Biochemist: The target is a DUF600 domain-containing protein from Photobacterium kishitanii, possibly just one domain of it: METFEDIYQHIGQAMFNALPDEWDSAYFYISIKRIYPRACEYKESYFLKGVESDFSVDENDGDYGCTDTFFELYDLMQKDDSDVPWNKARFELKPDGSFDIQSKYDEDFAWLKSLNLRRKKIMIFMKVLILILSTRLKLGMVYQKILTAIG

The starting design is a 73-residue minibinder: MKTYKRKIEYIGGDDDAPYFALFEYVMLIKNPKDRAIVLIKGVLQVMAAIEKHAKEGLNGKKIKVTIKVKVKN

A model of the two together, with the target as the first chain:
Amino acid sequence: METFEDIYQHIGQAMFNALPDEWDSAYFYISIKRIYPRACEYKESYFLKGVESDFSVDENDGDYGCTDTFFELYDLMQKDDSDVPWNKARFELKPDGSFDIQSKYDEDFAWLKSLNLRRKKIMIFMKVLILILSTRLKLGMVYQKILTAIG
Amino acid sequence: MKTYKRKIEYIGGDDDAPYFALFEYVMLIKNPKDRAIVLIKGVLQVMAAIEKHAKEGLNGKKIKVTIKVKVKN
């Protein structure tokens, strides 16, 4: 993607191709969690007669997709490596092909990132929780194996 | 019944990323009981996804994980 227009066209077309035959408005929300290595959280939804439903633009792992296009948008807007042009974006699509894109810098997420000590404690907590849950799963599998052998 | 659903995308091998993204999502959940349930079940779903994708040799590649947890009201 080389221009803003190319980026918006790709996002809109990808959403249009994945949407059902009938819908009133569609949305792609993205929140960037890390630039290097890349990580993001995202959600696709559409409305039909006031009812929100989920849809999926991309299903294949590894393939270039709509999230990659949003990271290209980020790169195009970024003035230098220290610049953070946005951390949240929303693309809105209408059936007639018109669209609106909004981006913002959510200060609450930026503030959390700046608290390196709290982030380190959170990661330690998550790693301990993962270890506990992983150990219990392995013990459960061993117990089932023993039960089957006795059986 | 309430459903908590989010999609996470990260690069294979960077296994801290999906757990951190899950935690940030969970912290937005206002109901403390739901928060605890979504955290525990979400960690299990992320762990399973990481193990599956490691067996598939997806290190260095883009990986998508869908977290979906239903909680009884």

How does it sit?

Structural biologist: Its first strand pairs with the target's backbone at Cys40 and Tyr42, flanked by salt bridges. Its two helices lie against a largely hydrophobic stretch from target Ile122 to Ser134, and its second strand reaches an acidic region around target Asp58. These structures and all effects on binding are computed, not measured.

Biochemist: With that as the template, what does the binder mutation p.Lys64Gln do in the second strand?

Structural biologist: Predicted binding is much weaker. Lys64 hydrogen-bonds to the backbone of target Asp58, and with glutamine the binder cannot be placed reliably. The positive charge may matter in these acidic surroundings.

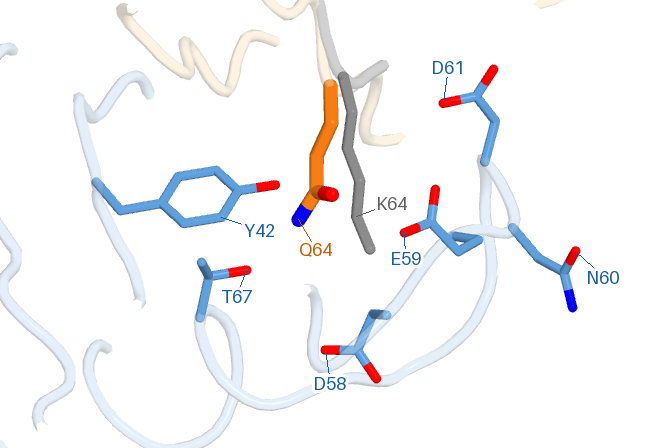
The p.Lys64Gln design is overlaid on the template's pose, with the old side chain gray, the new one orange and target residues, including Asp58 and Asp61, blue. These views use one predicted model apiece and draw its polar contacts as dashes; some don't hold up in repeat predictions, and the text doesn't count them.

Biochemist: And p.Glu9Asn, in the first strand?

Structural biologist: It is a far poorer predicted binder. Glu9 forms a salt bridge with target Arg38 and hydrogen-bonds to Thr67 and the Cys40 backbone. Shorter, neutral asparagine cannot keep that bridge, which may explain why no dependable pose emerges.

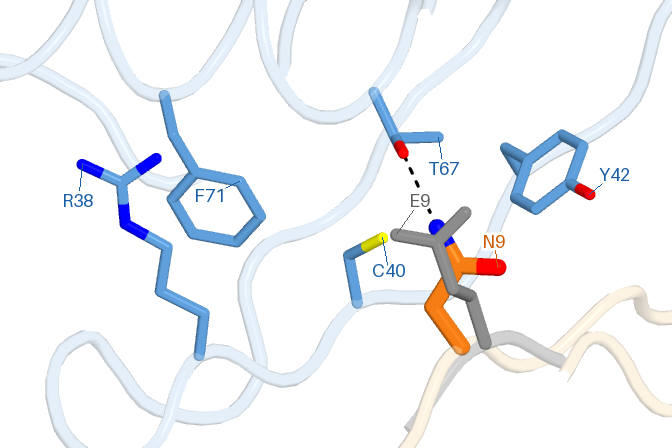
The mutation p.Glu9Asn is shown with target Arg38, Cys40 and Thr67.

Biochemist: What about p.Glu24Asp, in the first helix?

Structural biologist: Predicted affinity is lower. Glu24 pairs with target Lys33. Aspartate keeps the charge with less reach, but the pose is too uncertain to show what it touches.

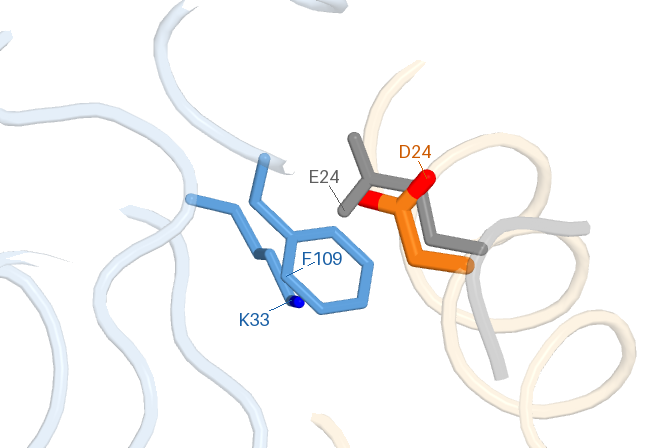
Target Lys33 and Phe109 appear beside p.Glu24Asp.

Biochemist: How does p.Ile40Thr fare in the second helix?

Structural biologist: It is expected to help, and this design becomes the template. Isoleucine only grazes target Leu133, whereas threonine rests against it, and binder Tyr25 gains contact with target Glu41. The smaller side chain may let the helix settle closer.

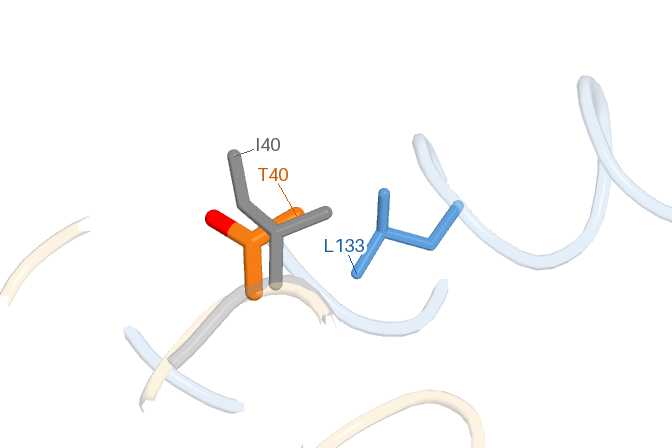
The mutation p.Ile40Thr is drawn with target Leu133.

Biochemist: What does p.Glu9Asn do on this template?

Structural biologist: Predicted binding is again much weaker. Glu9 has the same partners here, including target Arg38, and replacing it once more leaves the binder's placement unresolved.

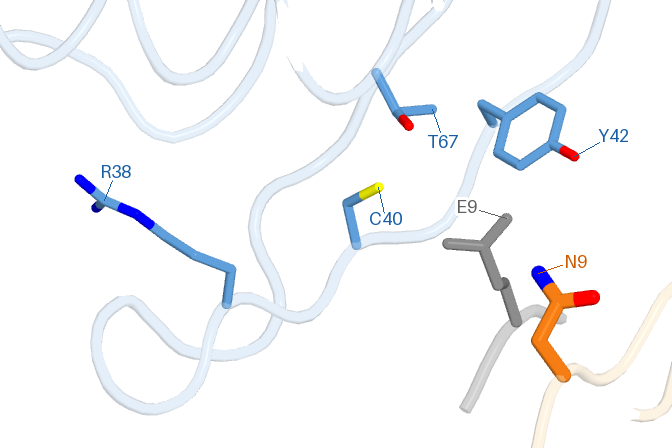
Target Arg38, Cys40 and Thr67 surround p.Glu9Asn.

Biochemist: And p.Glu24Leu, back in the first helix?

Structural biologist: That is a better predicted binder, and the new template. Glu24 forms salt bridges with target Lys33 and Arg119 and touches Leu112. Leucine instead nestles against target Ser31, Ile32 and Phe109. The binder shifts, bringing its Phe20 onto target Lys33 and Leu112. Nonpolar packing seems to be worth more here than the salt bridges.

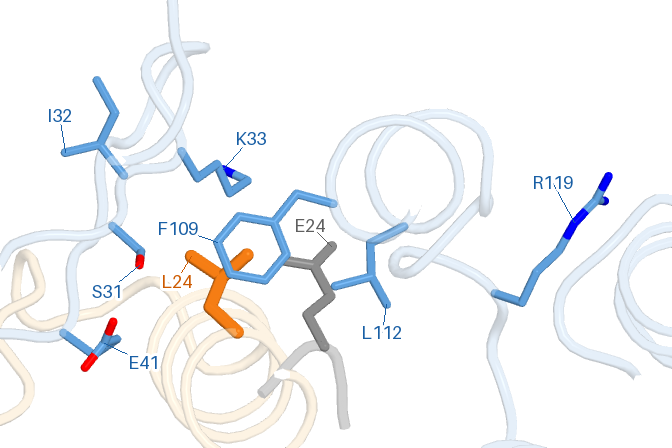
The mutation p.Glu24Leu is shown among target Ser31, Ile32, Lys33 and Phe109.

Biochemist: What about reversing a charge with p.Lys64Glu?

Structural biologist: Predicted affinity is far lower. The template's lysine hydrogen-bonds to the target's Asp58 backbone, while the glutamate design finds no reliable pose. Repulsion from target Asp58 and Asp61 is a plausible cause.

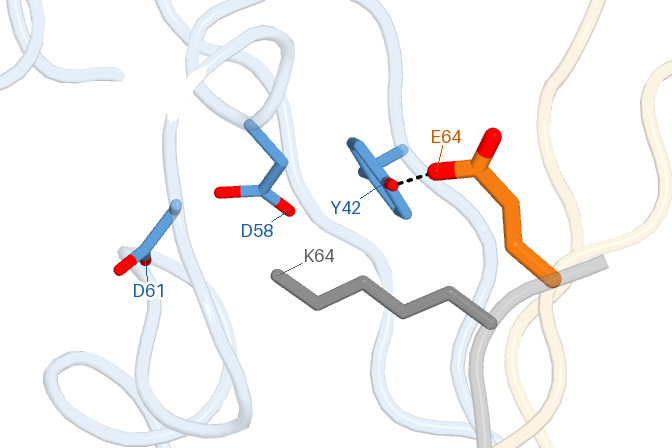
Target Tyr42, Asp58 and Asp61 are drawn around p.Lys64Glu.

Biochemist: And p.Tyr10Gln, in the first strand?

Structural biologist: It is expected to hurt greatly. Tyr10 only brushes target Arg38 and Ala39, and glutamine sits against Ala39, so the local contacts don't explain it. The pose does shift, and binder Arg6 loses its packing with target Tyr42 and Lys43.

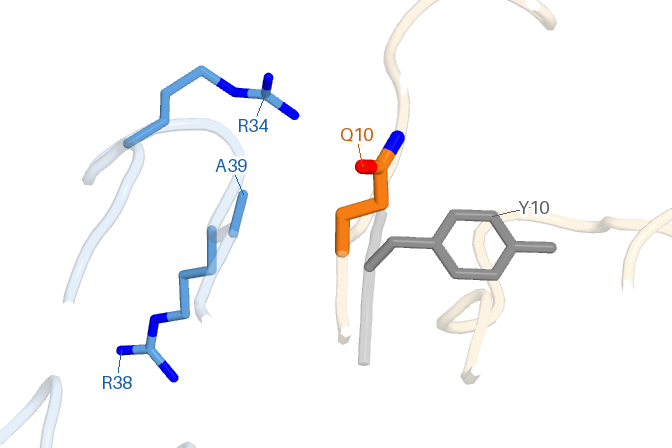
The mutation p.Tyr10Gln appears with target Arg34, Arg38 and Ala39.

Biochemist: What happens with p.Phe20Asp, in the first helix?

Structural biologist: This is expected to be a much weaker binder. The ring lies against target Lys33, Leu112, Lys113 and Leu117. Aspartate gains a salt bridge to Lys33 but loses Leu112 and Lys113 as the binder moves. An ion pair apparently cannot replace that broad nonpolar surface.

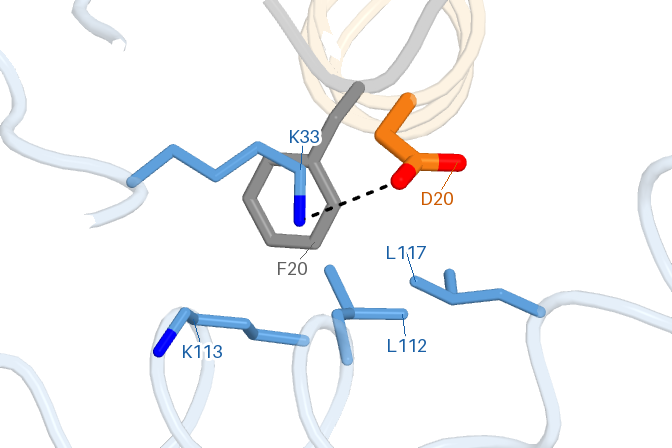
Target Lys33, Leu112, Lys113 and Leu117 frame p.Phe20Asp.

Biochemist: Further along that helix, what about p.Leu28Phe?

Structural biologist: Predicted binding is weaker. Both side chains touch target Phe109, so the contacts offer no clear explanation.

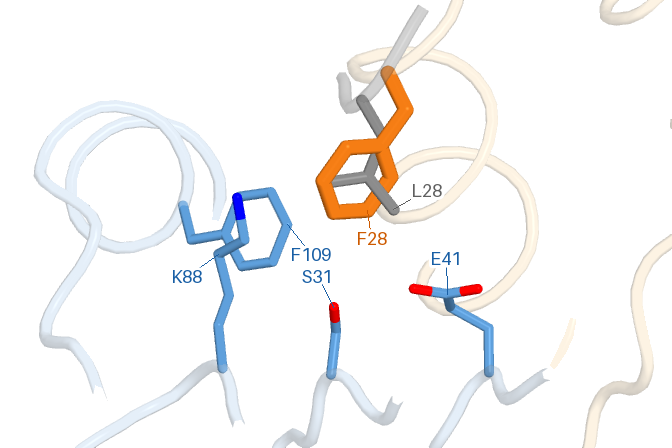
The mutation p.Leu28Phe is shown with target Ser31, Lys88 and Phe109.

Biochemist: And p.Leu28Tyr?

Structural biologist: Predicted affinity is much lower. Tyrosine keeps target Phe109, leans on Lys88 and adds hydrogen bonds to Ser31 and Lys88. Since both aromatic replacements lose to leucine, the site may prefer a smaller, aliphatic shape.

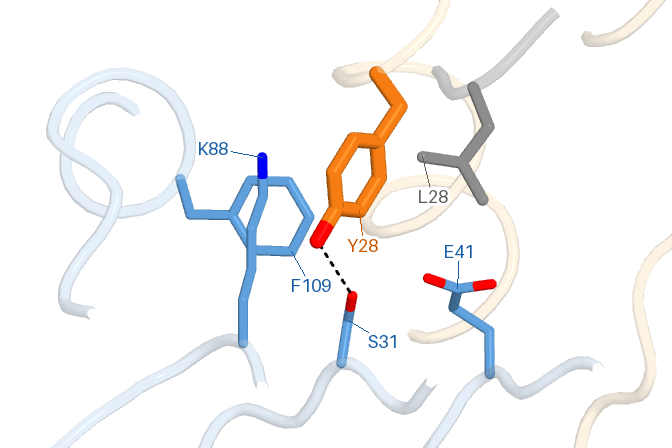
Target Ser31, Lys88 and Phe109 appear around p.Leu28Tyr.

Biochemist: What does p.Tyr25Phe do, in the same helix?

Structural biologist: Predicted affinity is higher, and this becomes the template. Either ring rests on target Glu41, so the hydroxyl seems dispensable. Elsewhere, binder Asp15 gains a salt bridge to target Arg119 and binder Tyr19 packs against that arginine, while binder Arg6 loses some packing. The benefit may be indirect.

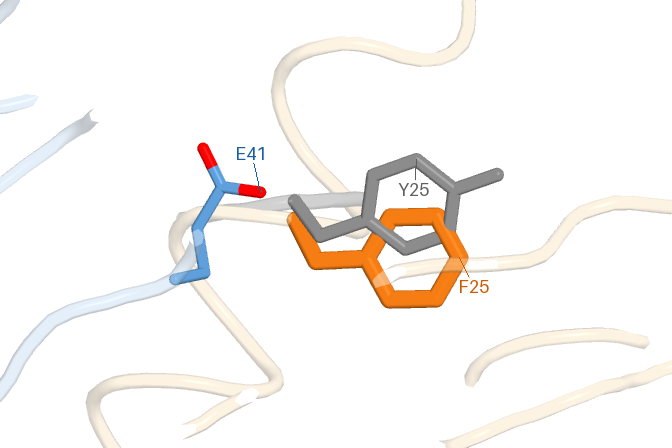
The mutation p.Tyr25Phe is drawn beside target Glu41.

Biochemist: And p.Ala21Phe, one helical turn earlier?

Structural biologist: It is a much poorer predicted binder. Alanine just reaches target Ala39, Cys40 and Glu41; phenylalanine presses on these as well as Lys33 and Phe109. The pose changes, and binder Lys7 loses its salt bridge to target Asp58. The ring probably needs more room than the template offers.

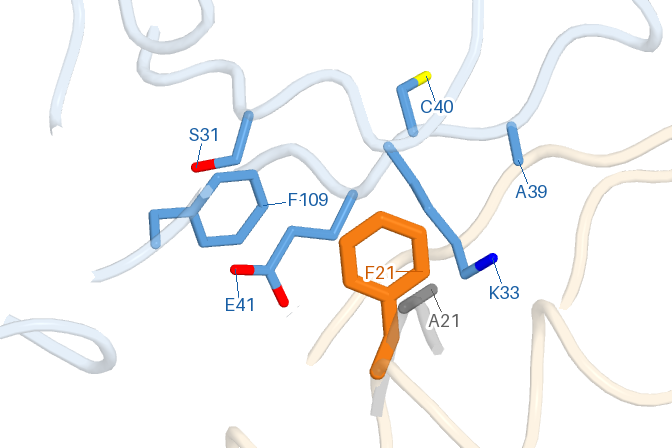
Target Lys33, Ala39, Cys40, Glu41 and Phe109 surround p.Ala21Phe.

Biochemist: How about p.Arg6Lys, in the first strand?

Structural biologist: Predicted binding is far weaker. Lysine retains the salt bridge to target Glu41 and the contact with Lys43, so little local explains it. Elsewhere, binder Lys7 and Asp15 lose their bridges to target Asp58 and Arg119, respectively, which may contribute.

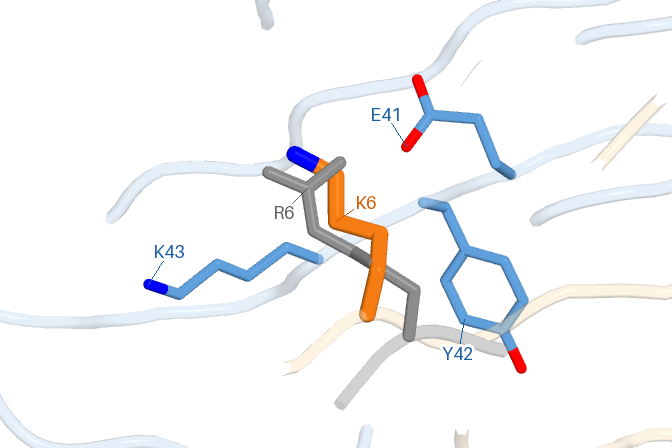
The mutation p.Arg6Lys appears with target Glu41, Tyr42 and Lys43.

Biochemist: And p.Met27Ala, in the first helix?

Structural biologist: That is expected to hurt. Methionine spans target Asp108, Phe109 and Leu133, while alanine reaches only Phe109. A long side chain seems useful for linking those surfaces.

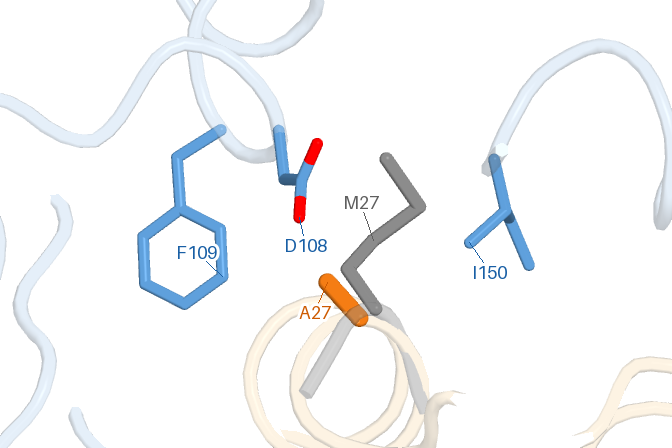
For p.Met27Ala, the template is overlaid on the new pose near target Asp108, Phe109 and Ile150.

Biochemist: What about p.Arg35Pro, in the second helix?

Structural biologist: It is expected to be a far weaker binder. Arg35 hydrogen-bonds to the backbone of target Leu133 and Ser134. Proline makes no lasting contact, and the binder shifts. Lacking a backbone amide hydrogen, proline may also disturb the helix.

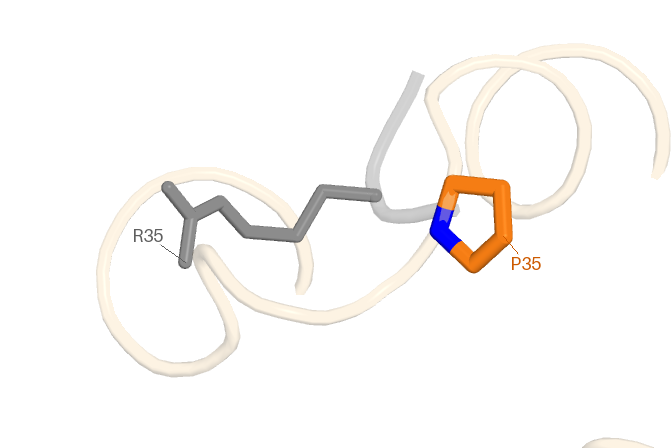
For p.Arg35Pro, the template is overlaid on the new pose, with no target residue close enough to draw.

Biochemist: Returning to the first strand, what does p.Arg6Asn do?

Structural biologist: Predicted affinity is lower. Asparagine still touches target Lys43, but offers Glu41 a hydrogen bond in place of a salt bridge. As with lysine here, binder Asp15 loses target Arg119, suggesting that arginine helps sustain the wider arrangement.

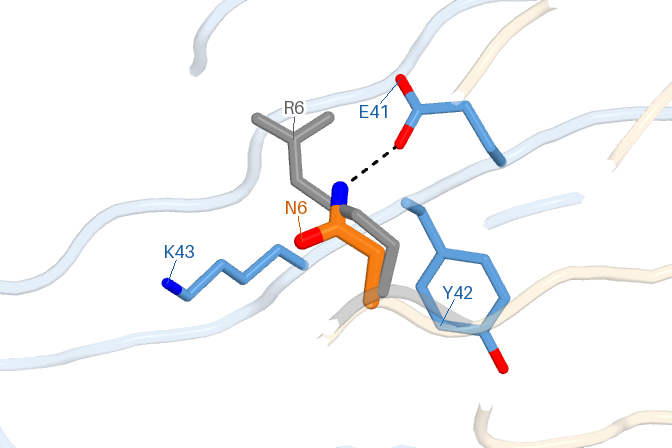
For p.Arg6Asn, the template is overlaid on the new pose beside target Glu41, Tyr42 and Lys43.

Biochemist: And p.Lys64Glu on the current template?

Structural biologist: Predicted binding is much weaker here too. Lys64 now forms salt bridges with target Asp58 and Asp61. Glutamate would presumably repel both, and the design has no trustworthy pose.

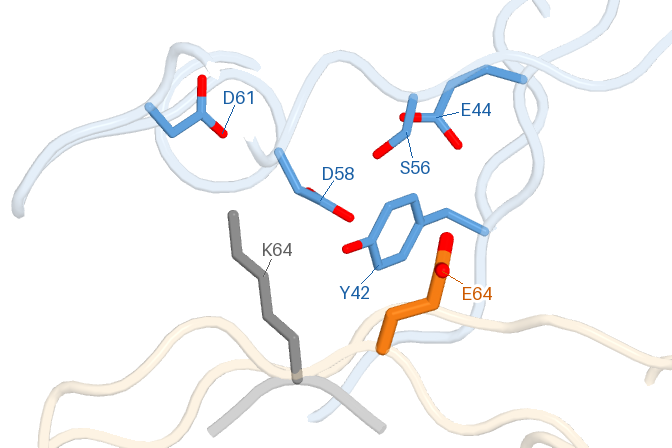
The p.Lys64Glu design is overlaid on the template's pose near target Glu44, Asp58 and Asp61.

Biochemist: Which design comes out best overall?

Structural biologist: The one carrying p.Glu24Leu/p.Tyr25Phe/p.Ile40Thr, a far better predicted binder than the starting design: MKTYKRKIEYIGGDDDAPYFALFLFVMLIKNPKDRAIVLTKGVLQVMAAIEKHAKEGLNGKKIKVTIKVKVKN

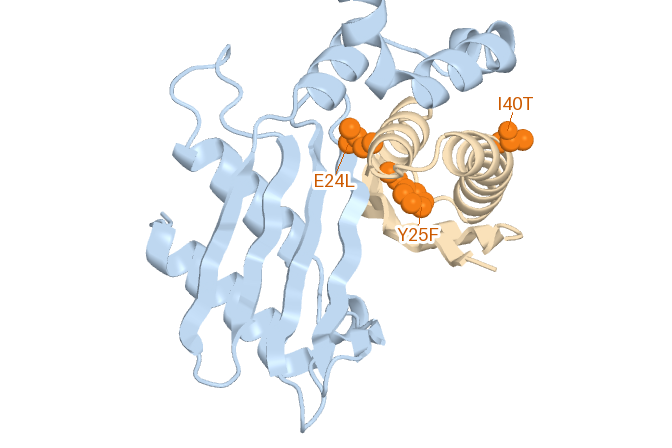
The whole complex shows the target in pale blue and the binder in pale orange, with the p.Glu24Leu/p.Tyr25Phe/p.Ile40Thr side chains as orange spheres.

Biochemist: So what does this target want from a binder?

Structural biologist: On the strands, the predictions favor backbone pairing with target Cys40 and Tyr42, supported by complementary charges: binder Arg6 for target Glu41, binder Glu9 for target Arg38, and binder Lys64 for target Asp58 and Asp61.

On the binder's first helix they favor a fitted nonpolar face: aromatic Phe20 against target Leu112, then Leu24, Met27 and Leu28 around target Phe109, and Phe25 over target Glu41. On the second helix, they favor Arg35 for hydrogen bonds to the target's backbone. Binder Tyr10 and Thr40 are also preferred, though neither is a main contact in the final pose.

They argue against removing or reversing the strand charges, swapping Arg6 even for lysine, or giving the binder aspartate at position 20, a bulky ring at 21 or 28, alanine at 27 or proline at 35. Added contacts alone do not ensure stronger predicted binding.